# Stepwise replacements in a minibinder against pyruvate kinase

The target was pyruvate kinase from Bacillota, possibly a single domain of it. Its site comprised a helical stretch of mixed hydrophobic and charged side chains, together with neighbouring strands.

Target sequence: MEKGIIDRFEGNIAVIEINGITREFPKASLPKGSKAGDCVEIEAGEIRLDTEETTKRKKEIKDLMDELFE

Starting binder, 94 residues: DEALRVIRRFLERYMHKALPYLREIRDVRRRLGPSPEGRRAILRIVRRFLNTMLRRYGDDPEVFEGAVLFASRFSPRLGRRYERVARALRAARQ

Computed backbone of the complex, before any changes:
Amino acid sequence: MEKGIIDRFEGNIAVIEINGITREFPKASLPKGSKAGDCVEIEAGEIRLDTEETTKRKKEIKDLMDELFE
Amino acid sequence: DEALRVIRRFLERYMHKALPYLREIRDVRRRLGPSPEGRRAILRIVRRFLNTMLRRYGDDPEVFEGAVLFASRFSPRLGRRYERVARALRAARQ
Repeated sequence: MEKGIIDRFEGNIAVIEINGITREFPKASLPKGSKAGDCVEIEAGEIRLDTEETTKRKKEIKDLMDELFE
Repeated sequence: DEALRVIRRFLERYMHKALPYLREIRDVRRRLGPSPEGRRAILRIVRRFLNTMLRRYGDDPEVFEGAVLFASRFSPRLGRRYERVARALRAARQ
């Protein structure tokens, strides 16, 4: 199982960053509702959204902003 | 506050790129406080981050707006610098 983040979409290609390296996947292989910035898990060619990790990272963004922009 | 909402959306949309820089800025702020050395180090990190974002995602109007507003939170002068950079990039892309 690998973990990645959707970097961007280029037409029918999803560019996903995995361990600092970008890899290309068919956009059709991603779950409905996938967006740039979403965390994903990749296992045996299946890509799933990791909404818990995505939410956790968004909370970290909020916490960092609160500390830096008081 | 509208500016902070725009900044938050920008950072969240590109959080995989933004998080390491935000953590680095926080670490410098915690270690060096409000010192001149700390401020200079943070501004260097901010410039590295925003230059990377504009280079990689310069086709996204949200990146231009977010970069200017983010820079402005650290220095009004830096905000004006990135406003000029964003304008030039838009002109170059027509």

All structures and binding effects described here were predicted by computation, and none was measured. Each step was applied to the running best and compared with it.

## Step 1: arginine 23 to lysine, arginine 73 to methionine

These replacements left predicted affinity about the same, and the starting design remained the running best. In binder helix 2, Lys23 preserved the salt bridge to target Glu60. In helix 4, Met73 still lay against target Phe69 but lacked arginine's hydrogen bond to its backbone.

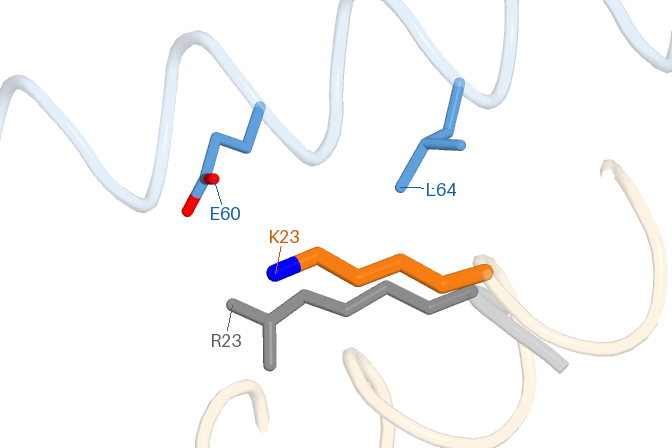
Arginine 23 (gray) to lysine (orange), with target Glu60 and Leu64 (blue). In every panel, a dashed line is a polar contact in that particular model; the description keeps to bonds found in a majority of the models.

## Step 2: arginine 8 to glutamate, methionine 15 to serine

Predicted affinity rose sharply, and this pair was carried forward. In binder helix 1, Arg8 had touched target Lys62 and Met65, whereas Glu8 touched only Met65. In helix 2, Ser15 retained methionine's contact with target Arg57 but lost Thr54 and Ile61. Binder Arg13 also gained contact with target Ala36.

Removing a positive charge near target Lys62 may have eased repulsion, and the small serine may have relieved crowding, but neither replacement was tested alone.

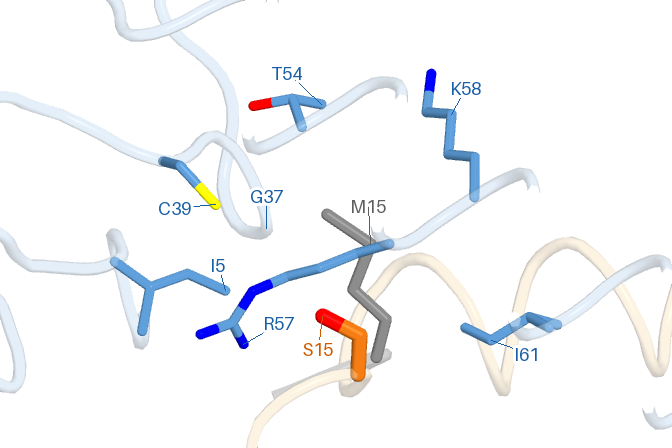
Methionine 15 to serine, with target Thr54, Arg57 and Ile61.

## Step 3: arginine 73 to tryptophan

With tryptophan here, predicted affinity was lower. Binder Trp73 still met target Phe69, as binder Ile7 now did, but the backbone hydrogen bond disappeared. Methionine had lost that bond without evident cost in step 1, so the bulky ring may have contributed.

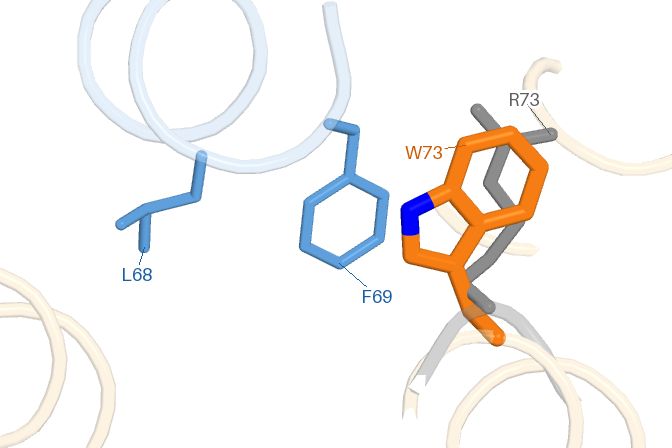
Arginine 73 to tryptophan, with target Leu68 and Phe69.

## Step 4: arginine 13 to tyrosine, histidine 16 to tryptophan

The aromatic pair lowered predicted affinity greatly. Binder Tyr13, in helix 1, exchanged a hydrogen bond to the target's Asp7 backbone for a backbone bond to Gly37, and added contact with Lys35. Binder Trp16, in helix 2, stayed against target Ile5 and Glu17 but lost histidine's hydrogen bond to Asp7. Helix 1 also lost contacts with target Lys58 and Met65, suggesting that the rings displaced it.

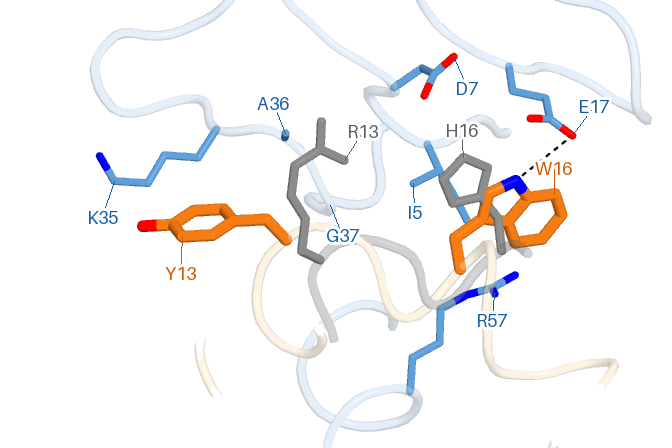
Histidine 16 to tryptophan and arginine 13 to tyrosine, with target Ile5, Asp7 and Gly37.

## Step 5: leucine 4 to lysine, tyrosine 14 to arginine

Predicted affinity was essentially unchanged, and neither replacement was kept. Binder Lys4 traded leucine's contact with target Phe69 for a salt bridge to Asp66, perhaps offset by the like charge of target Lys62. In a binder loop, Tyr14 had only grazed target Asp7, and Arg14 made no persistent contact.

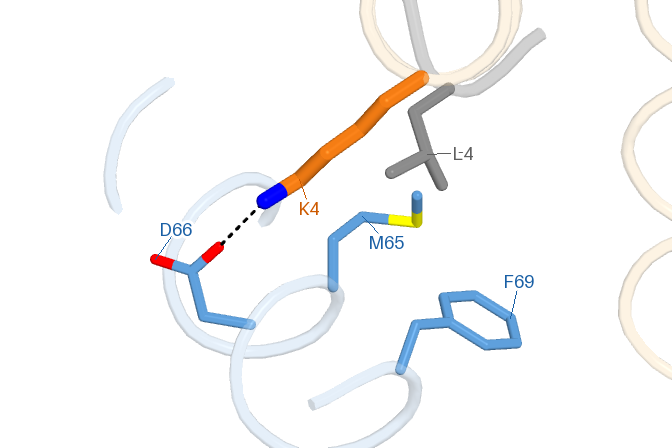
Leucine 4 to lysine, with target Met65, Asp66 and Phe69.

## Step 6: arginine 23 to lysine

Tested alone, this replacement gave lower predicted affinity. Binder Lys23 kept the salt bridge to target Glu60 and added contact with Leu64, so the contacts did not explain the decline. Its neutral outcome in step 1 had involved an earlier design and an accompanying replacement.

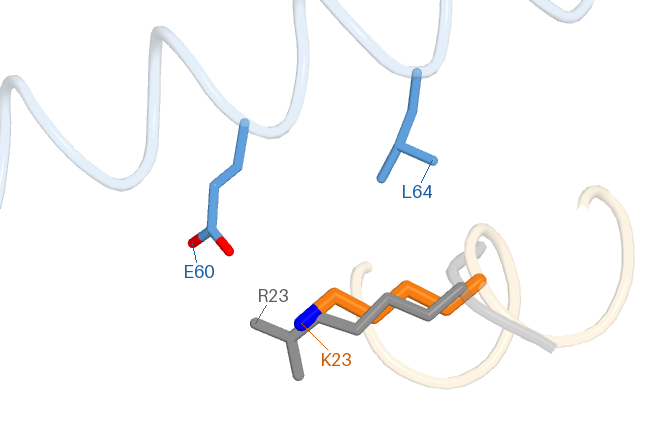
Arginine 23 to lysine, with target Glu60 and Leu64.

## Step 7: phenylalanine 70 to aspartate

Predicted affinity fell steeply with aspartate, and the variant could not be placed reliably on the target, leaving its contacts uncertain. Binder Phe70, in helix 4, had rested against target Phe69. A short, charged side chain was probably a poor substitute in that aromatic pairing.

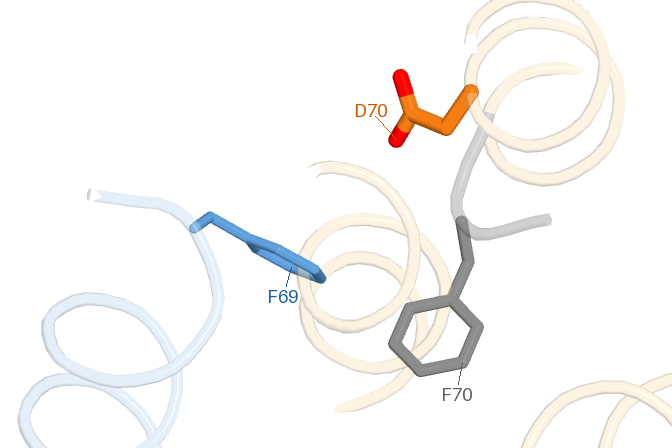
Phenylalanine 70 to aspartate, superimposed on the earlier design's pose, with target Phe69.

## Step 8: glutamate 12 to arginine

Reversing this charge in helix 1 made predicted affinity much lower. Binder Arg12 touched target Lys58 and Ile61 just as glutamate had, so lost packing was no explanation. An acidic residue plausibly suited the positively charged surroundings better.

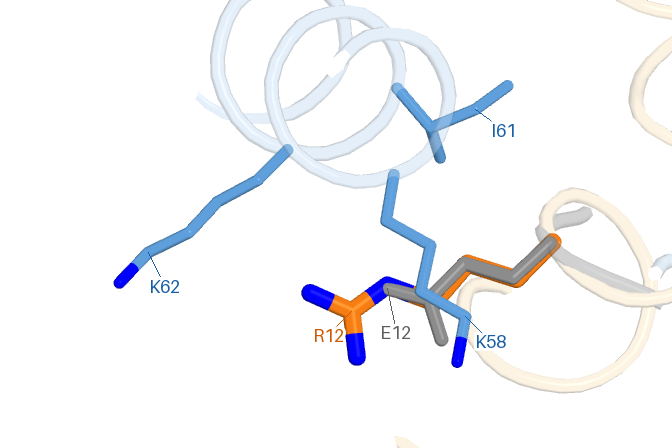
Glutamate 12 to arginine, with target Lys58, Ile61 and Lys62.

## Step 9: arginine 13 to lysine

Predicted affinity held roughly steady, and the lysine was not adopted. Binder Lys13 kept the contact with target Ala36 but lost the hydrogen bond to the Asp7 backbone, which therefore appeared dispensable.

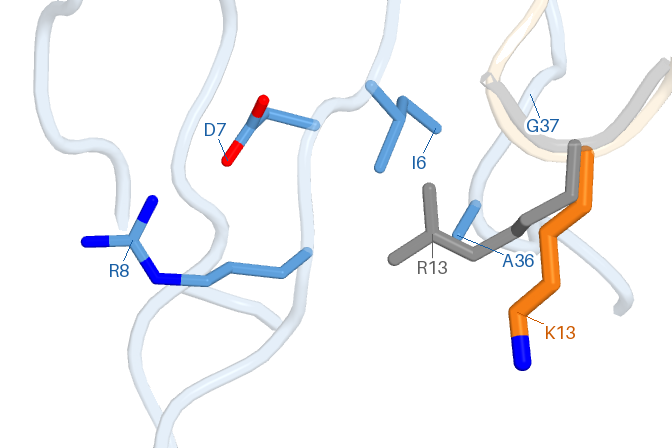
Arginine 13 to lysine, with target Asp7 and Ala36.

## Step 10: leucine 19 to arginine

A large fall in predicted affinity followed this helix 2 replacement. Like leucine, binder Arg19 lay against target Arg57, Glu60 and Ile61, and it added a salt bridge to Glu60. Placing a charge in this packed position, close to target Arg57, probably cost more than the bridge returned.

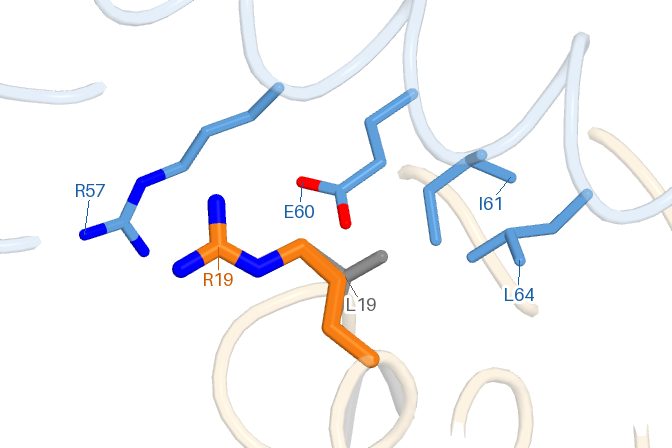
Leucine 19 to arginine, with target Arg57, Glu60 and Ile61.

## Step 11: histidine 16 to arginine

Predicted affinity was far lower with arginine here. Binder Arg16 still touched target Ile5, but lost the Glu17 contact and the Asp7 hydrogen bond, and approached the like charge of target Arg57. The compact histidine apparently fitted the strand surface better.

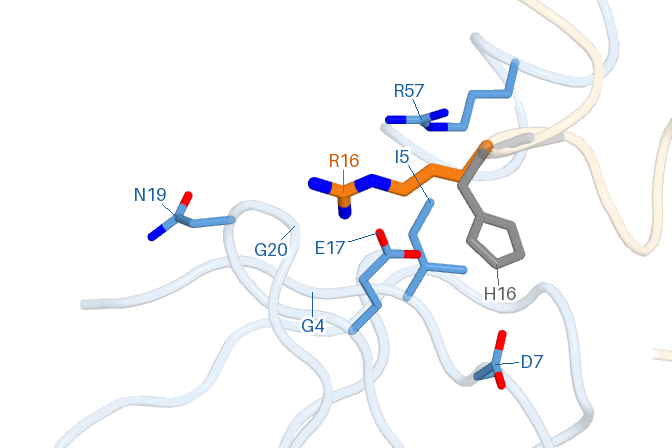
Histidine 16 to arginine, with target Ile5, Asp7, Glu17 and Arg57.

## Step 12: leucine 19 to tyrosine, phenylalanine 70 to valine

Together, these replacements lowered predicted affinity substantially. Binder Tyr19 hydrogen-bonded to target Glu60 and exchanged contact with Arg57 for Leu64, while binder Val70 no longer reached target Phe69. Binder Ile7 and Glu12 also lost their packing, although contacts formed elsewhere with target Asp7 and Leu68. Either the added bulk or the missing ring could have been responsible.

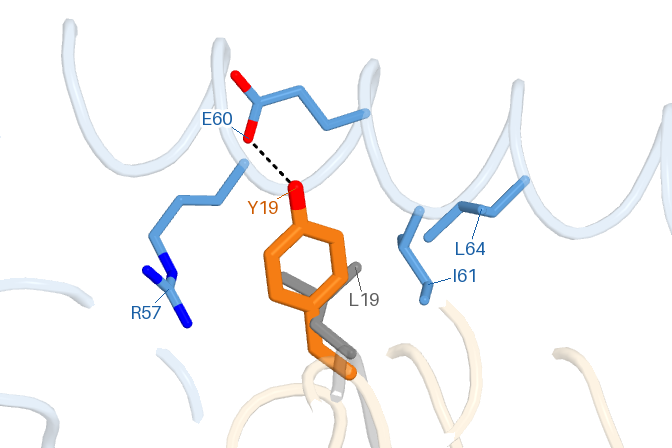
Leucine 19 to tyrosine, with target Glu60, Ile61 and Leu64.

## Step 13: glutamate 8 to glutamine, lysine 17 to phenylalanine

Predicted affinity fell sharply when both charges were removed. Binder Gln8 preserved the contact with target Met65, but binder Phe17 merely brushed target Glu17, with which lysine had formed a salt bridge. Losing that bridge was a plausible cause, though not an isolated one.

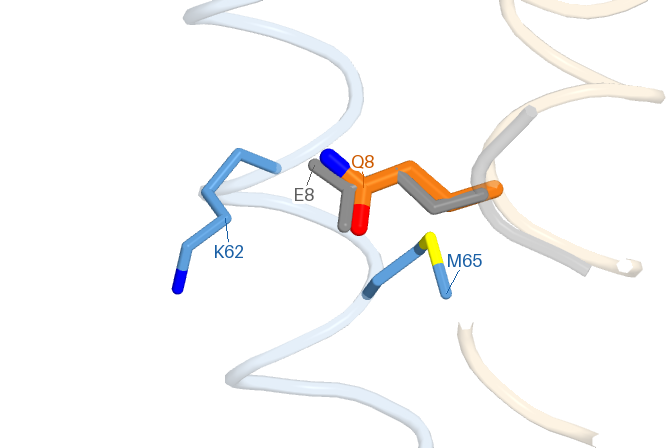
Glutamate 8 to glutamine, with target Lys62 and Met65.

## Step 14: serine 15 to arginine, tyrosine 57 to glutamate

This variant had much lower predicted affinity. Binder Arg15 reached beyond target Arg57 to Gly37, Lys58 and Ile61, bonding to the Gly37 backbone but bringing like charge near Lys58. In a binder loop, Glu57 lost tyrosine's packing and hydrogen bond with target Asp7. The salt bridge to target Glu17 also disappeared. Both new charges may have been mismatched to their surroundings.

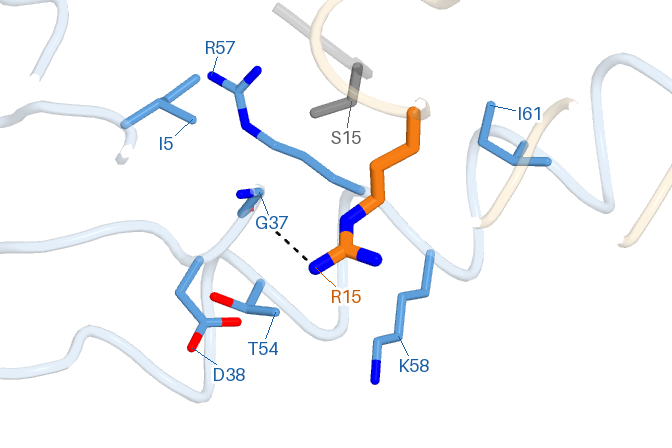
Serine 15 to arginine, with target Gly37, Arg57 and Lys58.

## Step 15: serine 15 to tyrosine, arginine 26 to valine

Predicted affinity fell greatly with this pair. Binder Tyr15 added contact with target Ile61 and a hydrogen bond to Glu60, while binder Val26 retained contact with target Leu64 and Glu67. However, binder Leu19 lost its packing against target Arg57, as did binder Tyr57 against target Asp7. The new ring may have crowded its neighbours, although the valine could also have contributed.

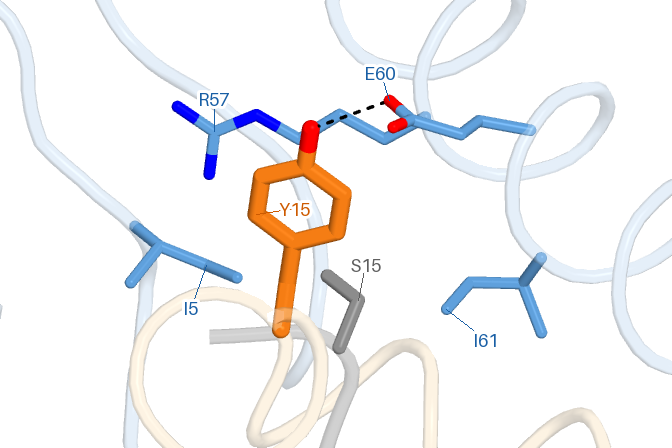
Serine 15 to tyrosine, with target Arg57, Glu60 and Ile61.

## Step 16: arginine 13 to alanine, histidine 16 to serine

Shortening both side chains left predicted affinity far lower. Binder Ala13 only skimmed target Ile6, Ala36 and Gly37, while binder Ser16 touched target Ile5 and hydrogen-bonded to Glu17. Neither bonded to target Asp7 any longer, and together they probably covered too little of the strand surface.

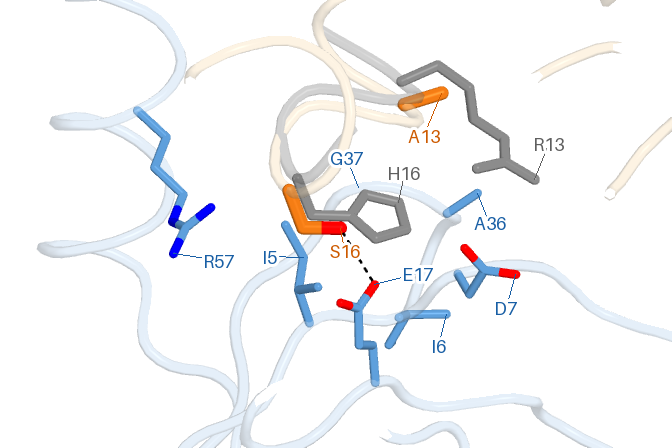
Histidine 16 to serine and arginine 13 to alanine, with target Asp7, Glu17 and Ala36.

## Step 17: glutamate 62 to leucine

Predicted affinity was higher with leucine, and this variant became the running best. Neither side chain at this helix 4 position made persistent contact with the target, so the contacts offered no explanation. An effect on the binder's own fold was possible.

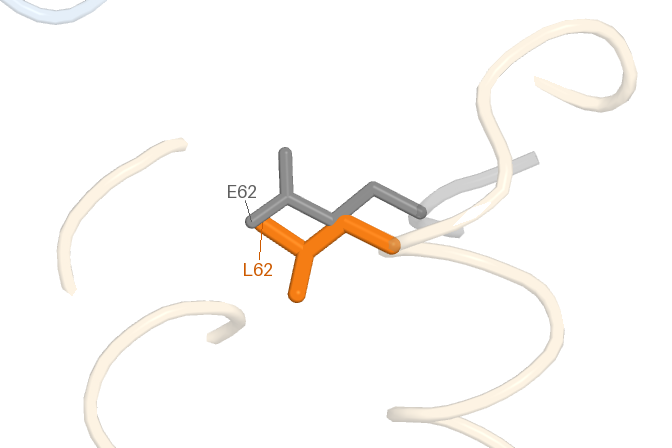
Glutamate 62 to leucine, with no target residue near enough to draw.

## Step 18: leucine 11 to tyrosine, glutamate 12 to aspartate

These adjacent helix 1 replacements brought a steep fall in predicted affinity. Binder Tyr11 still met target Ile61 and Met65, but the shorter Asp12 kept target Lys58 and lost Ile61. Binder Leu4, Ile7 and Glu8 also lost their contacts, while Leu22 and Phe70 gained others, suggesting that helix 1 had shifted.

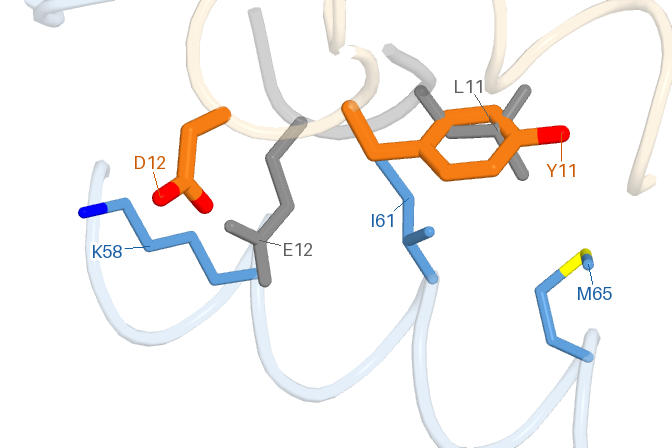
Glutamate 12 to aspartate and leucine 11 to tyrosine, with target Lys58, Ile61 and Met65.

## Arginine 8 to glutamate, methionine 15 to serine and glutamate 62 to leucine

The best design combined the replacements from steps 2 and 17. Its predicted affinity was far higher than that of the starting binder, and its interface was modelled with confidence.

Final sequence: DEALRVIERFLERYSHKALPYLREIRDVRRRLGPSPEGRRAILRIVRRFLNTMLRRYGDDPLVFEGAVLFASRFSPRLGRRYERVARALRAARQ

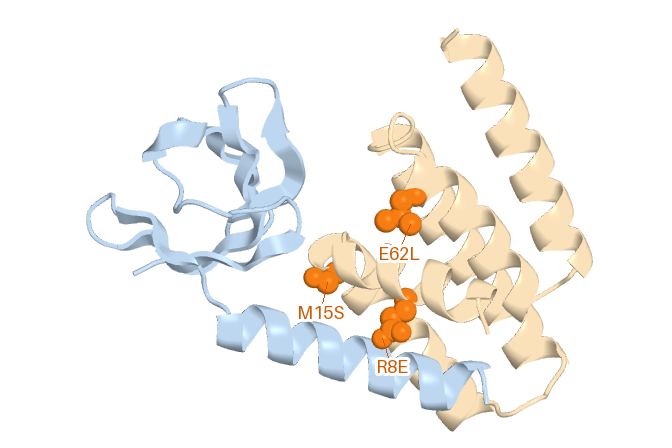
The final complex, with the target pale blue, the binder pale orange and the replaced side chains as orange spheres.

Along the target helix, the predictions favored a hydrophobic face: binder Leu11 and Leu19 around target Ile61, binder Leu22 and Ile25 against target Leu64 and Leu68, and an aromatic Phe70 against target Phe69. Of these binder positions, only 19 and 70 were tested singly. Around that face they favored complementary charges, with binder Glu12 near target Lys58 and binder Arg23 bridging to target Glu60. The binder's acidic Glu8 and small Ser15 were favored as a pair, as was Leu62 away from the interface.

On the strands, the predictions favored a compact hydrogen-bonding ring, binder His16, at target Asp7. Paired replacements also supported keeping binder Tyr57 at target Asp7 and binder Lys17 at target Glu17. They argued against arginine at binder positions 12, 16 and 19, aspartate at 70 and, less directly, bulky side chains at 11, 15, 16 and 19, even where these formed new hydrogen bonds or salt bridges.